# Side-chain replacements in an antibody against a glutaredoxin domain

The target is a glutaredoxin domain-containing protein from Gammaproteobacteria: MIEIWSKPNCVFCDKAEMLCKMKSLEYKKYMLDVDYSREDFMEKFPEARTFPQITMDGNYIGGFTELDAHLA

We start from this antibody Fv, numbered sequentially along each chain: VH: QVQLVQSGAEVKETGESLNISCKVSGNSSSSDVFSWVRQMPGNGLEWMGRIAAKRSDTNYRPSFQGHVTISADKSTSTAYLQWRSLKASDTAMYYCARKVMEDTDDSNLIFFNHIWGQGTMVTVSS VL: EIVMTQSPLTLPVTPGAPASISCRSSQSLLGSEGVNLLDWYLQKPGQSPQLLIYLASNRASGVPDRFSGSGSGTDFTLKISRVEAEDVGVYYCMQSVQLPDFGQGTRLEIK

Computed backbone of the complex, before any changes:
Amino acid sequence: MIEIWSKPNCVFCDKAEMLCKMKSLEYKKYMLDVDYSREDFMEKFPEARTFPQITMDGNYIGGFTELDAHLA
Amino acid sequence: QVQLVQSGAEVKETGESLNISCKVSGNSSSSDVFSWVRQMPGNGLEWMGRIAAKRSDTNYRPSFQGHVTISADKSTSTAYLQWRSLKASDTAMYYCARKVMEDTDDSNLIFFNHIWGQGTMVTVSS
Amino acid sequence: EIVMTQSPLTLPVTPGAPASISCRSSQSLLGSEGVNLLDWYLQKPGQSPQLLIYLASNRASGVPDRFSGSGSGTDFTLKISRVEAEDVGVYYCMQSVQLPDFGQGTRLEIK
Repeated sequence: MIEIWSKPNCVFCDKAEMLCKMKSLEYKKYMLDVDYSREDFMEKFPEARTFPQITMDGNYIGGFTELDAHLA
Repeated sequence: QVQLVQSGAEVKETGESLNISCKVSGNSSSSDVFSWVRQMPGNGLEWMGRIAAKRSDTNYRPSFQGHVTISADKSTSTAYLQWRSLKASDTAMYYCARKVMEDTDDSNLIFFNHIWGQGTMVTVSS
Repeated sequence: EIVMTQSPLTLPVTPGAPASISCRSSQSLLGSEGVNLLDWYLQKPGQSPQLLIYLASNRASGVPDRFSGSGSGTDFTLKISRVEAEDVGVYYCMQSVQLPDFGQGTRLEIK
């Protein structure tokens, strides 16, 4: 289960979702200020500097760059 | 308007304990990320560590691990920096900073700023 | 630990002249999505630090456009196109690839 913490107008968030679709992987996408707050994001990913932030089976992967490398 | 107010200046002796505080005032969430930054007299800034208060998740610069304790009380939106036994080399200005996500542009970048406290001067005489 | 090295350490500038501050890191600051994890801060005399530039080249809200950041990988530059009296203070670069590290600081002075 891949989980994608996303925001509106985020190219790499769209790429992460598309990568999951292309590889037929089960995923959930969460939207900032709809599904989670800014404070929730900062608490969950205190070192993050970019969107998206991605976990796989509850384990931190990183951003799109790290997901793409992981799935290669 | 959110502000960080730090506890007042301290004059201590080596071997004494100390707890300094950093309180969020104004309308704020109970979920906060606080950092502590040291500035020794005449020197630059040193990041000491941070806490994600809701989960009590801390991360320390190794040189400070075991010498200081960073804690928080999310019910009062207050972060703490604590020493069990002060050294003369602990003489410094200590800043707290609260991470804030800014919503400034449509991009994948996370823009963070920090709201900074006014600093707490700690003087430790030997 | 990533060592951050700034130059010059002291920078005297005539008002209205340009200024340039270099920051070099001991390893690449390139992170996810091709973003450089390098920020610039200013500490004015008697004040707390304030963010100027985030992620190498993006101005923080309210920062005048005479400030600009550039660079990638291990070499970064902060430029002030026209120095004003209010720009006096110490400029720090900071990496956030792992545990944050500040450079030693560059003291900008009016001469």

Every structure and outcome here is a model's prediction, plausible but unconfirmed by measurement.

## Trial 1: VH Arg55Trp and VL Ser32Arg

We compare each trial with the reference, the best design so far. Initially, VH Arg55 sits near the target's like-charged Lys44, and VL Ser32 hydrogen-bonds to target Glu66. With tryptophan and arginine in their places, predicted binding hardly moves, so we keep neither.

The tryptophan rests on target Glu43 and the arginine forms a salt bridge with Glu66. A lost hydrogen bond between VL Glu33 and target Thr65 may offset these gains.

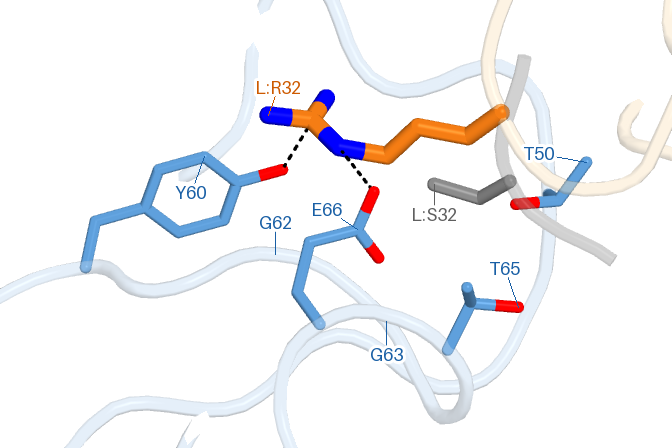
VL Ser32Arg near target Thr65 and Glu66, with the old side chain gray, the new one orange and target residues blue. Throughout, dashed lines are the polar contacts of just the one model drawn; a bond that most other predictions lack is treated as absent in the text.

## Trial 2: VH Lys99Phe, Ser107Thr, Ile110Val and VL Leu55Thr

VH Lys99 touches target Met42 and Pro46, while VH Ser107 hydrogen-bonds to target Lys7. VH Ile110 nestles against target Phe41 and the Ala48–Phe51 loop, where VL Leu55 meets Arg49. Replacing all four is predicted to impair binding severely.

The model cannot place this antibody reliably, so we have no contacts to tell us why.

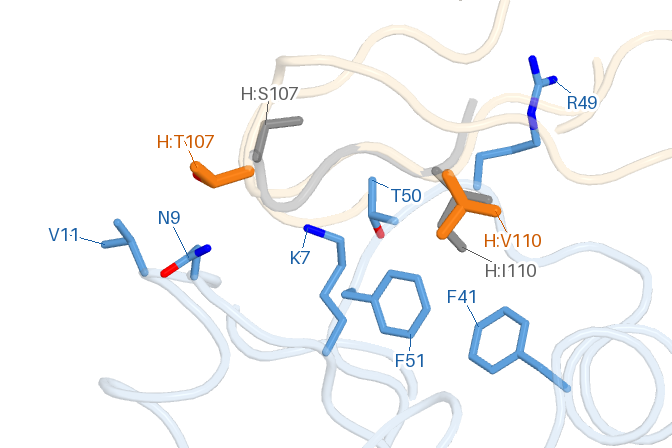
VH Ile110Val and Ser107Thr with target Lys7, Asn9, Phe41 and Arg49 to Phe51.

## Trial 3: VH Asp57Ile

Next, VH Asp57, which grazes target Pro46, becomes isoleucine. The design ranks level with the reference, which stays.

Isoleucine finds no lasting partner, and VH Arg50 slips off Pro46. Position 57 probably contributes little.

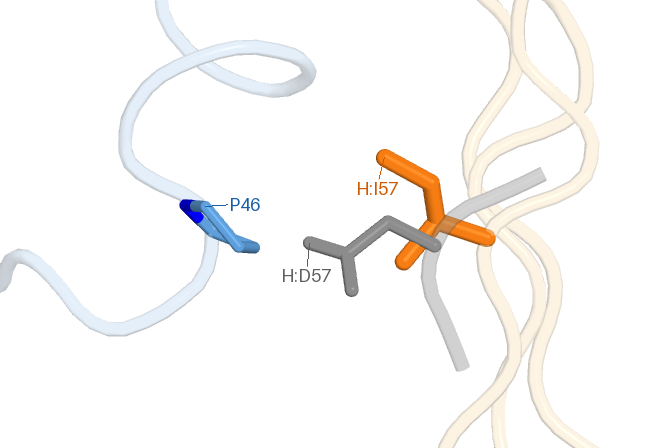
VH Asp57Ile beside target Pro46.

## Trial 4: VH Asp32Arg

VH Asp32 only brushes target Glu43. Reversing its charge with arginine is computed to be roughly neutral, and we leave it behind.

A salt bridge to target Glu39 appears, and VH Arg55 hydrogen-bonds to the Glu43 backbone. But VH Ser31 loses Glu39, so this may be an even trade.

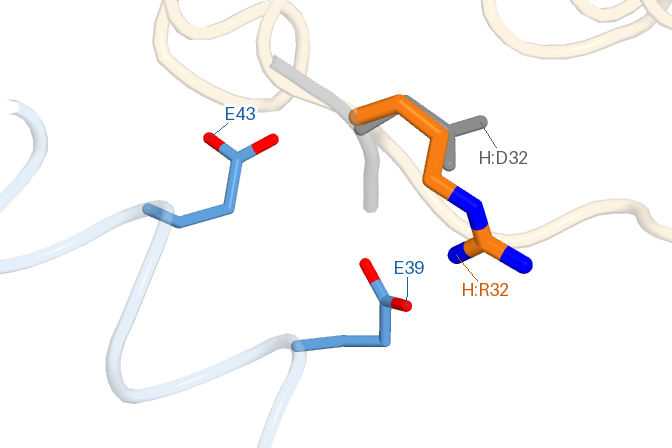
VH Asp32Arg with target Glu39 and Glu43.

## Trial 5: VH Asp32His, Arg50Tyr, Met101Leu and VL Asp39Tyr

Alongside VH Asp32, we replace VH Arg50 and VL Asp39, which form salt bridges with target Glu47 and Arg49 respectively, and VH Met101, which lies against target Arg38, Phe41, Met42 and Phe51. Predicted binding is much weaker.

VH His32 and Tyr50 hydrogen-bond to target Glu43 and Glu47, and the leucine trades target Phe41 for target Leu32. Both salt bridges disappear, however, as does the backbone bond from VH Ile110 to Arg49. Those losses are plausible causes, though we cannot single out one replacement.

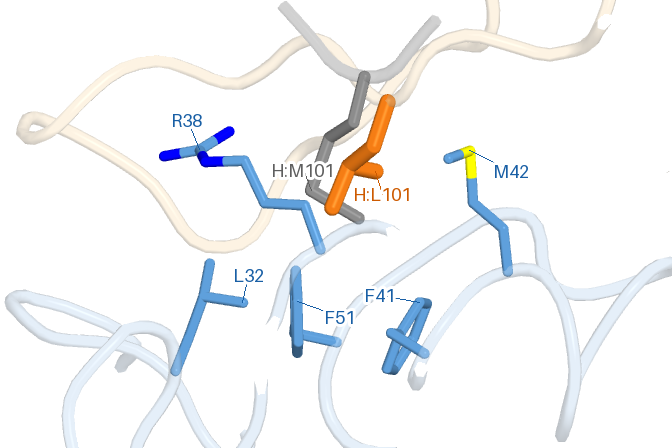
VH Met101Leu among target Leu32, Arg38, Phe41, Met42 and Phe51.

## Trial 6: VH Arg50Ile

Now VH Arg50, which leans on target Pro46 and pairs with Glu47, changes alone to isoleucine. This design ranks lower.

Isoleucine holds neither partner, and VL contacts with target Thr50 and Thr65 also loosen. A short, uncharged side chain presumably cannot stand in for a long, positive one facing a glutamate.

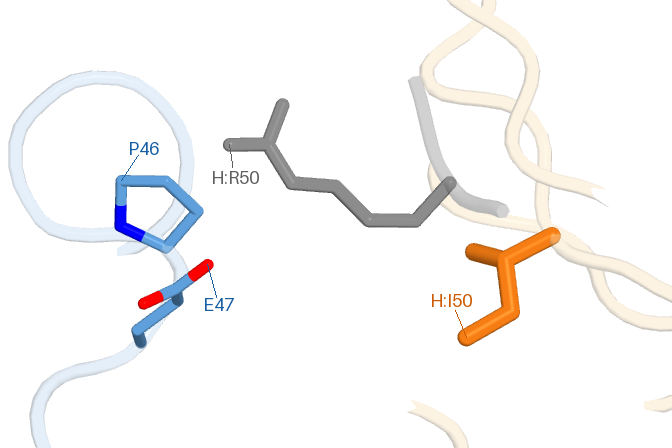
VH Arg50Ile with target Pro46 and Glu47.

## Trial 7: VH Asn108Val

VH Asn108 touches target Phe12 and bonds backbone to backbone with target Phe51. With valine here, predicted binding is essentially unchanged, and the reference stands.

Valine preserves both contacts and adds target Thr50. The tolerance probably arises because a backbone bond does not need asparagine's side-chain amide.

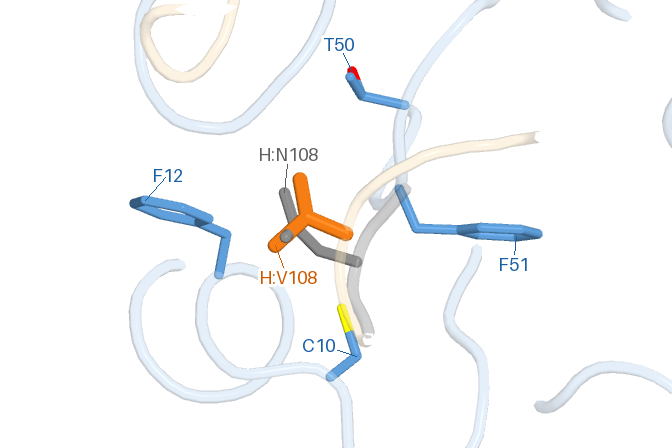
VH Asn108Val with target Cys10, Phe12, Thr50 and Phe51.

## Trial 8: VH Lys99Pro and His114Phe

VH Lys99 lies on target Met42 and hydrogen-bonds to the target's Pro46 backbone; VH His114 has no stable target partner. Introducing proline and phenylalanine is computed to be unfavorable.

Proline keeps Met42 but loses the hydrogen bond, while phenylalanine stays unengaged. Either might distort the base of the CDR-H3 loop.

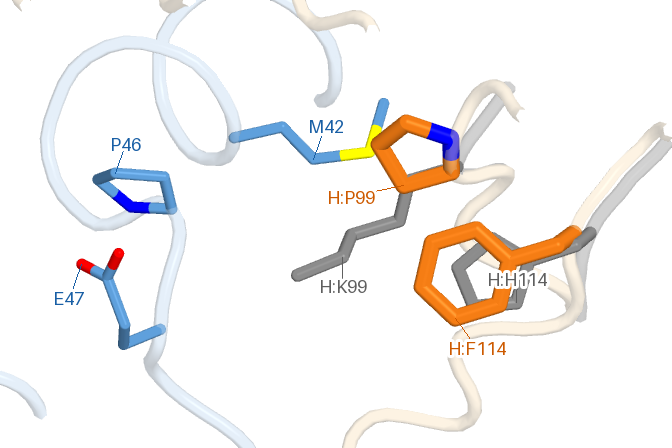
VH Lys99Pro and His114Phe with target Met42, Pro46 and Glu47.

## Trial 9: VH Met101Gln and Asn108Asp

Glutamine replaces VH Met101, which touches target Arg38, Phe41, Met42 and Phe51, and aspartate replaces VH Asn108, beside target Phe12. Together they are predicted to diminish binding sharply.

Glutamine loses both of methionine's aromatic partners. Aspartate retains the backbone bond to Phe51 but leaves Phe12 for target Cys10. Added polarity likely suits these greasy surfaces poorly, although each replacement's share is unknown.

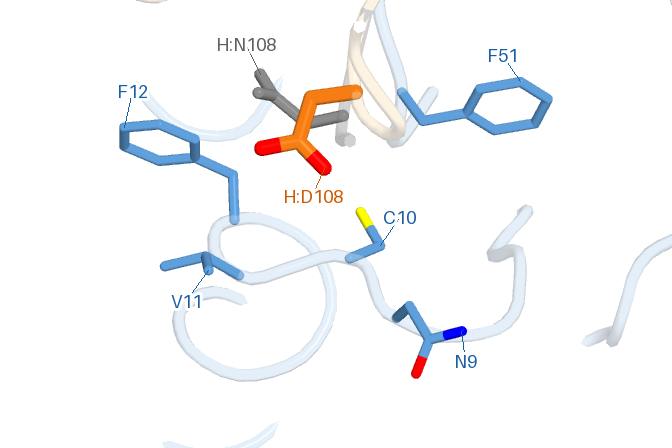
VH Asn108Asp near target Cys10, Phe12 and Phe51.

## Trial 10: VH Asp32Asn

Still working from the starting design, we turn VH Asp32, at the fringe of target Glu43, into asparagine. This is predicted to improve binding and becomes our reference.

Asparagine also just skims Glu43, so the contacts offer no explanation. Removing negative charge near an acidic helix may help, but arginine did that without benefit, so size or shape could matter too.

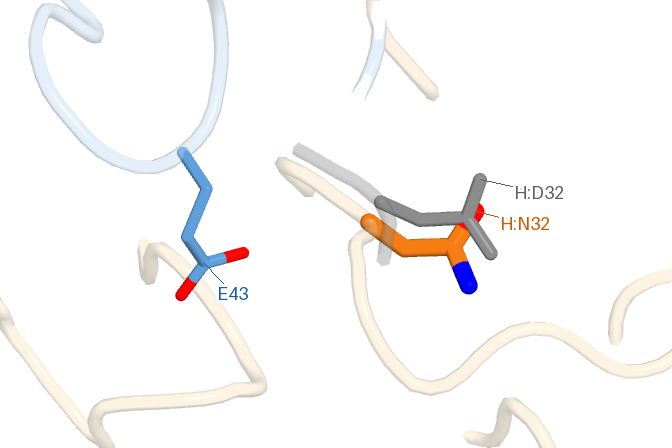
VH Asp32Asn beside target Glu43.

## Trial 11: VH Arg55Tyr

VH Arg55, close to the target's positive Lys44, becomes tyrosine. The ranking is about the same, so the reference keeps arginine.

The ring settles against target Glu43, and VH Ala52 reaches target Pro46. As with tryptophan, relieving the charge repulsion seems insufficient.

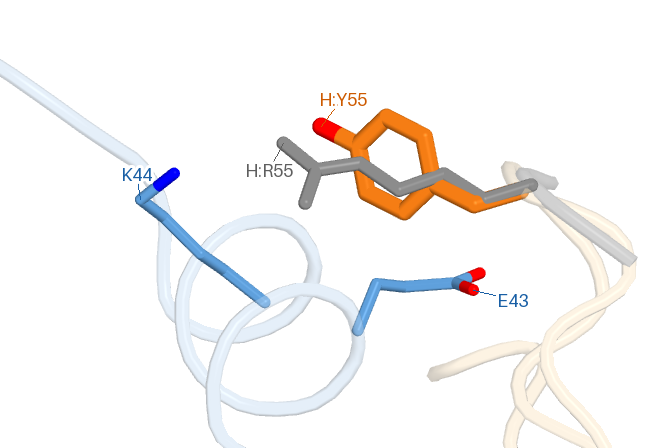
VH Arg55Tyr with target Glu43 and Lys44.

## Trial 12: VH Ser30Tyr, Lys99Arg and VL Ser32Ile, Asp39Gly

VH Ser30 grazes target Glu43, and VH Lys99 holds target Met42 and Pro46. VL Ser32 hydrogen-bonds to target Glu66, and VL Asp39 pairs with target Arg49. With all four replaced, the design ranks far lower.

Arginine preserves lysine's contacts, while tyrosine and isoleucine merely brush the target. The Glu66 bond and the Asp39 salt bridge vanish, along with hydrogen bonds from VL Glu33 to target Phe64 and Thr65. This suggests, without proving, that the damage lies in VL.

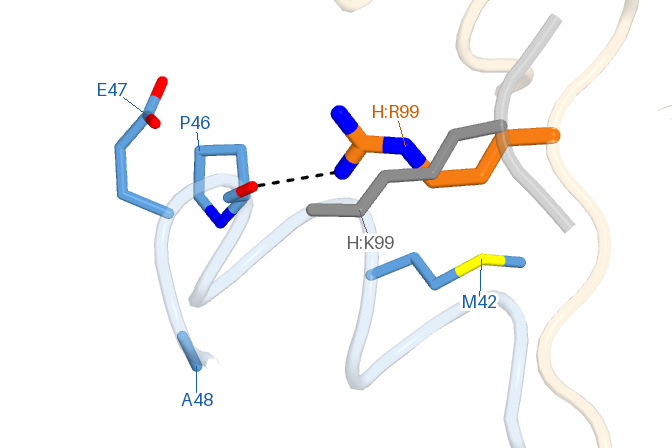
VH Lys99Arg with target Met42 and Pro46 to Ala48.

## Trial 13: VH Asp106Asn and VL Ser32Gln

VH Asp106 and VL Ser32 hydrogen-bond to target Asn9 and Glu66 respectively. Asparagine and glutamine leave predicted binding much as it is, and neither goes forward.

Asparagine all but releases Asn9, whereas glutamine finds hydrogen bonds with target Thr50, Gln53 and Tyr60. Gains and losses may cancel.

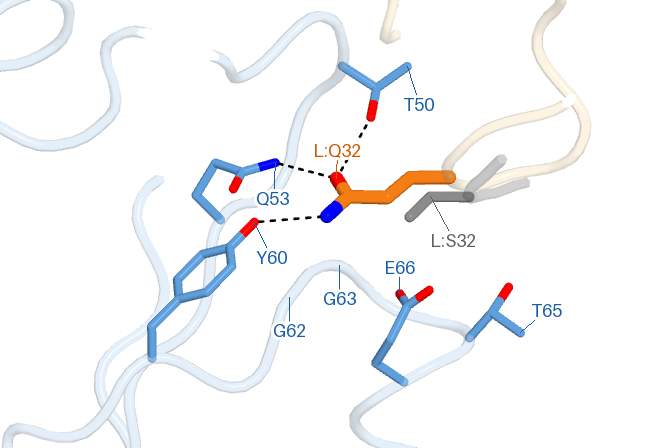
VL Ser32Gln with target Thr50, Gln53, Tyr60 and Glu66.

## Trial 14: VH Arg55Tyr, Lys99Leu, Ser107Pro and VL Ser96Asp

VH Arg55 neighbors target Lys44. VH Lys99, VH Ser107 and VL Ser96 hydrogen-bond to target Pro46, Lys7 and Arg49 respectively. The four replacements are predicted to boost binding, and all enter the reference.

On the target, tyrosine now covers Glu43 and Lys44, leucine fits against Met42 and Pro46, proline meets Asn9, and aspartate forms a salt bridge with Arg49. Nonpolar packing and charge pairing plausibly outweigh the lost hydrogen bonds. Tyrosine alone is neutral, so the gain probably needs at least one of its companions.

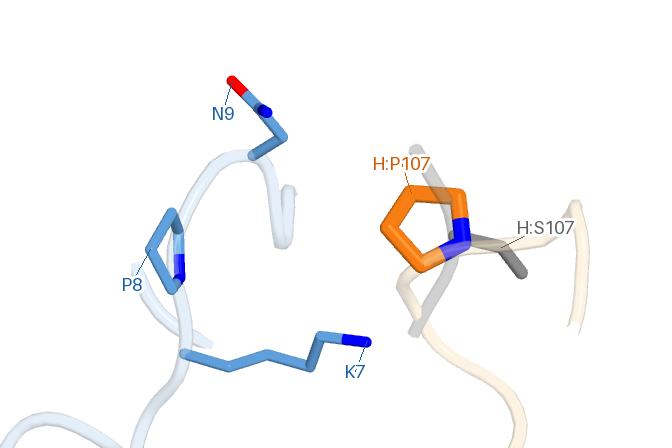
VH Ser107Pro beside target Lys7, Pro8 and Asn9.

## Trial 15: VL Val35Ala and Pro100Arg

VL Val35 rests on target Thr50, while VL Pro100 makes no lasting target contact. With alanine and arginine, predicted binding is stronger, and we keep both.

Alanine scarcely reaches Thr50, and arginine remains unengaged. VL Glu33 gains target Gly63, while VH Asn59 loses a hydrogen bond to target Glu47. These shifts do not clearly explain the gain.

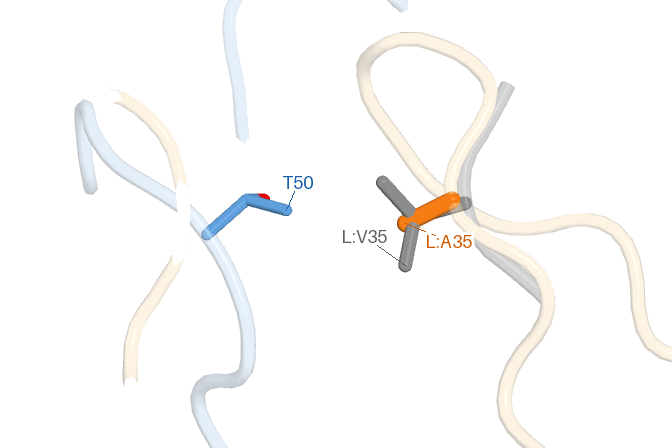
VL Val35Ala beside target Thr50.

## The resulting design

That reference is our best overall, ranking far higher than the start. It carries VH Asp32Asn, Arg55Tyr, Lys99Leu and Ser107Pro, with VL Val35Ala, Ser96Asp and Pro100Arg.

Its sequence is: VH: QVQLVQSGAEVKETGESLNISCKVSGNSSSSNVFSWVRQMPGNGLEWMGRIAAKYSDTNYRPSFQGHVTISADKSTSTAYLQWRSLKASDTAMYYCARLVMEDTDDPNLIFFNHIWGQGTMVTVSS VL: EIVMTQSPLTLPVTPGAPASISCRSSQSLLGSEGANLLDWYLQKPGQSPQLLIYLASNRASGVPDRFSGSGSGTDFTLKISRVEAEDVGVYYCMQDVQLRDFGQGTRLEIK

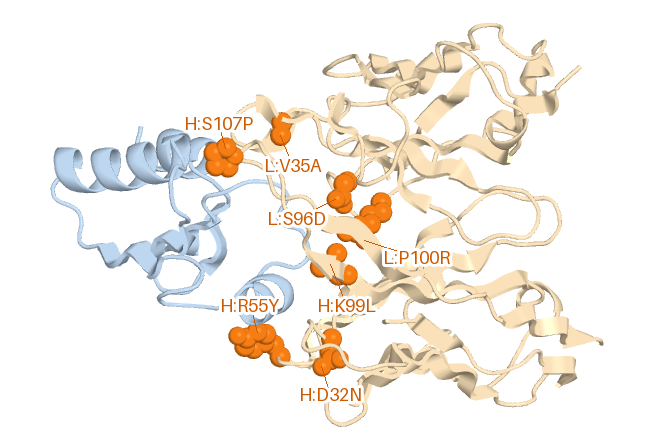
The whole final complex, with the target pale blue, the antibody pale orange and side chains that differ from the start as orange spheres.

## What this target wants

The predictions favor a nonpolar center: VH Leu99, Met101, Ile110 and Phe112 cover the target surface around Phe41, Met42, Pro46 and Phe51. Backbone bonds from VH positions 108 and 110 hold target Phe51 and Arg49.

Around that center, they favor complementary charges, with VL Asp39 and Asp96 at target Arg49, VH Arg50 at target Glu47, and VH Asp103, never varied here, at target Arg38. Near target Glu43, they prefer asparagine at VH 32 to aspartate or arginine.

They argue against removing VH Arg50 and, less certainly because those replacements come in groups, against losing VL Asp39, making VH 101 polar or putting proline at VH 99. Extra salt bridges at the rim, to target Glu39 or Glu66, bring no clear predicted gain.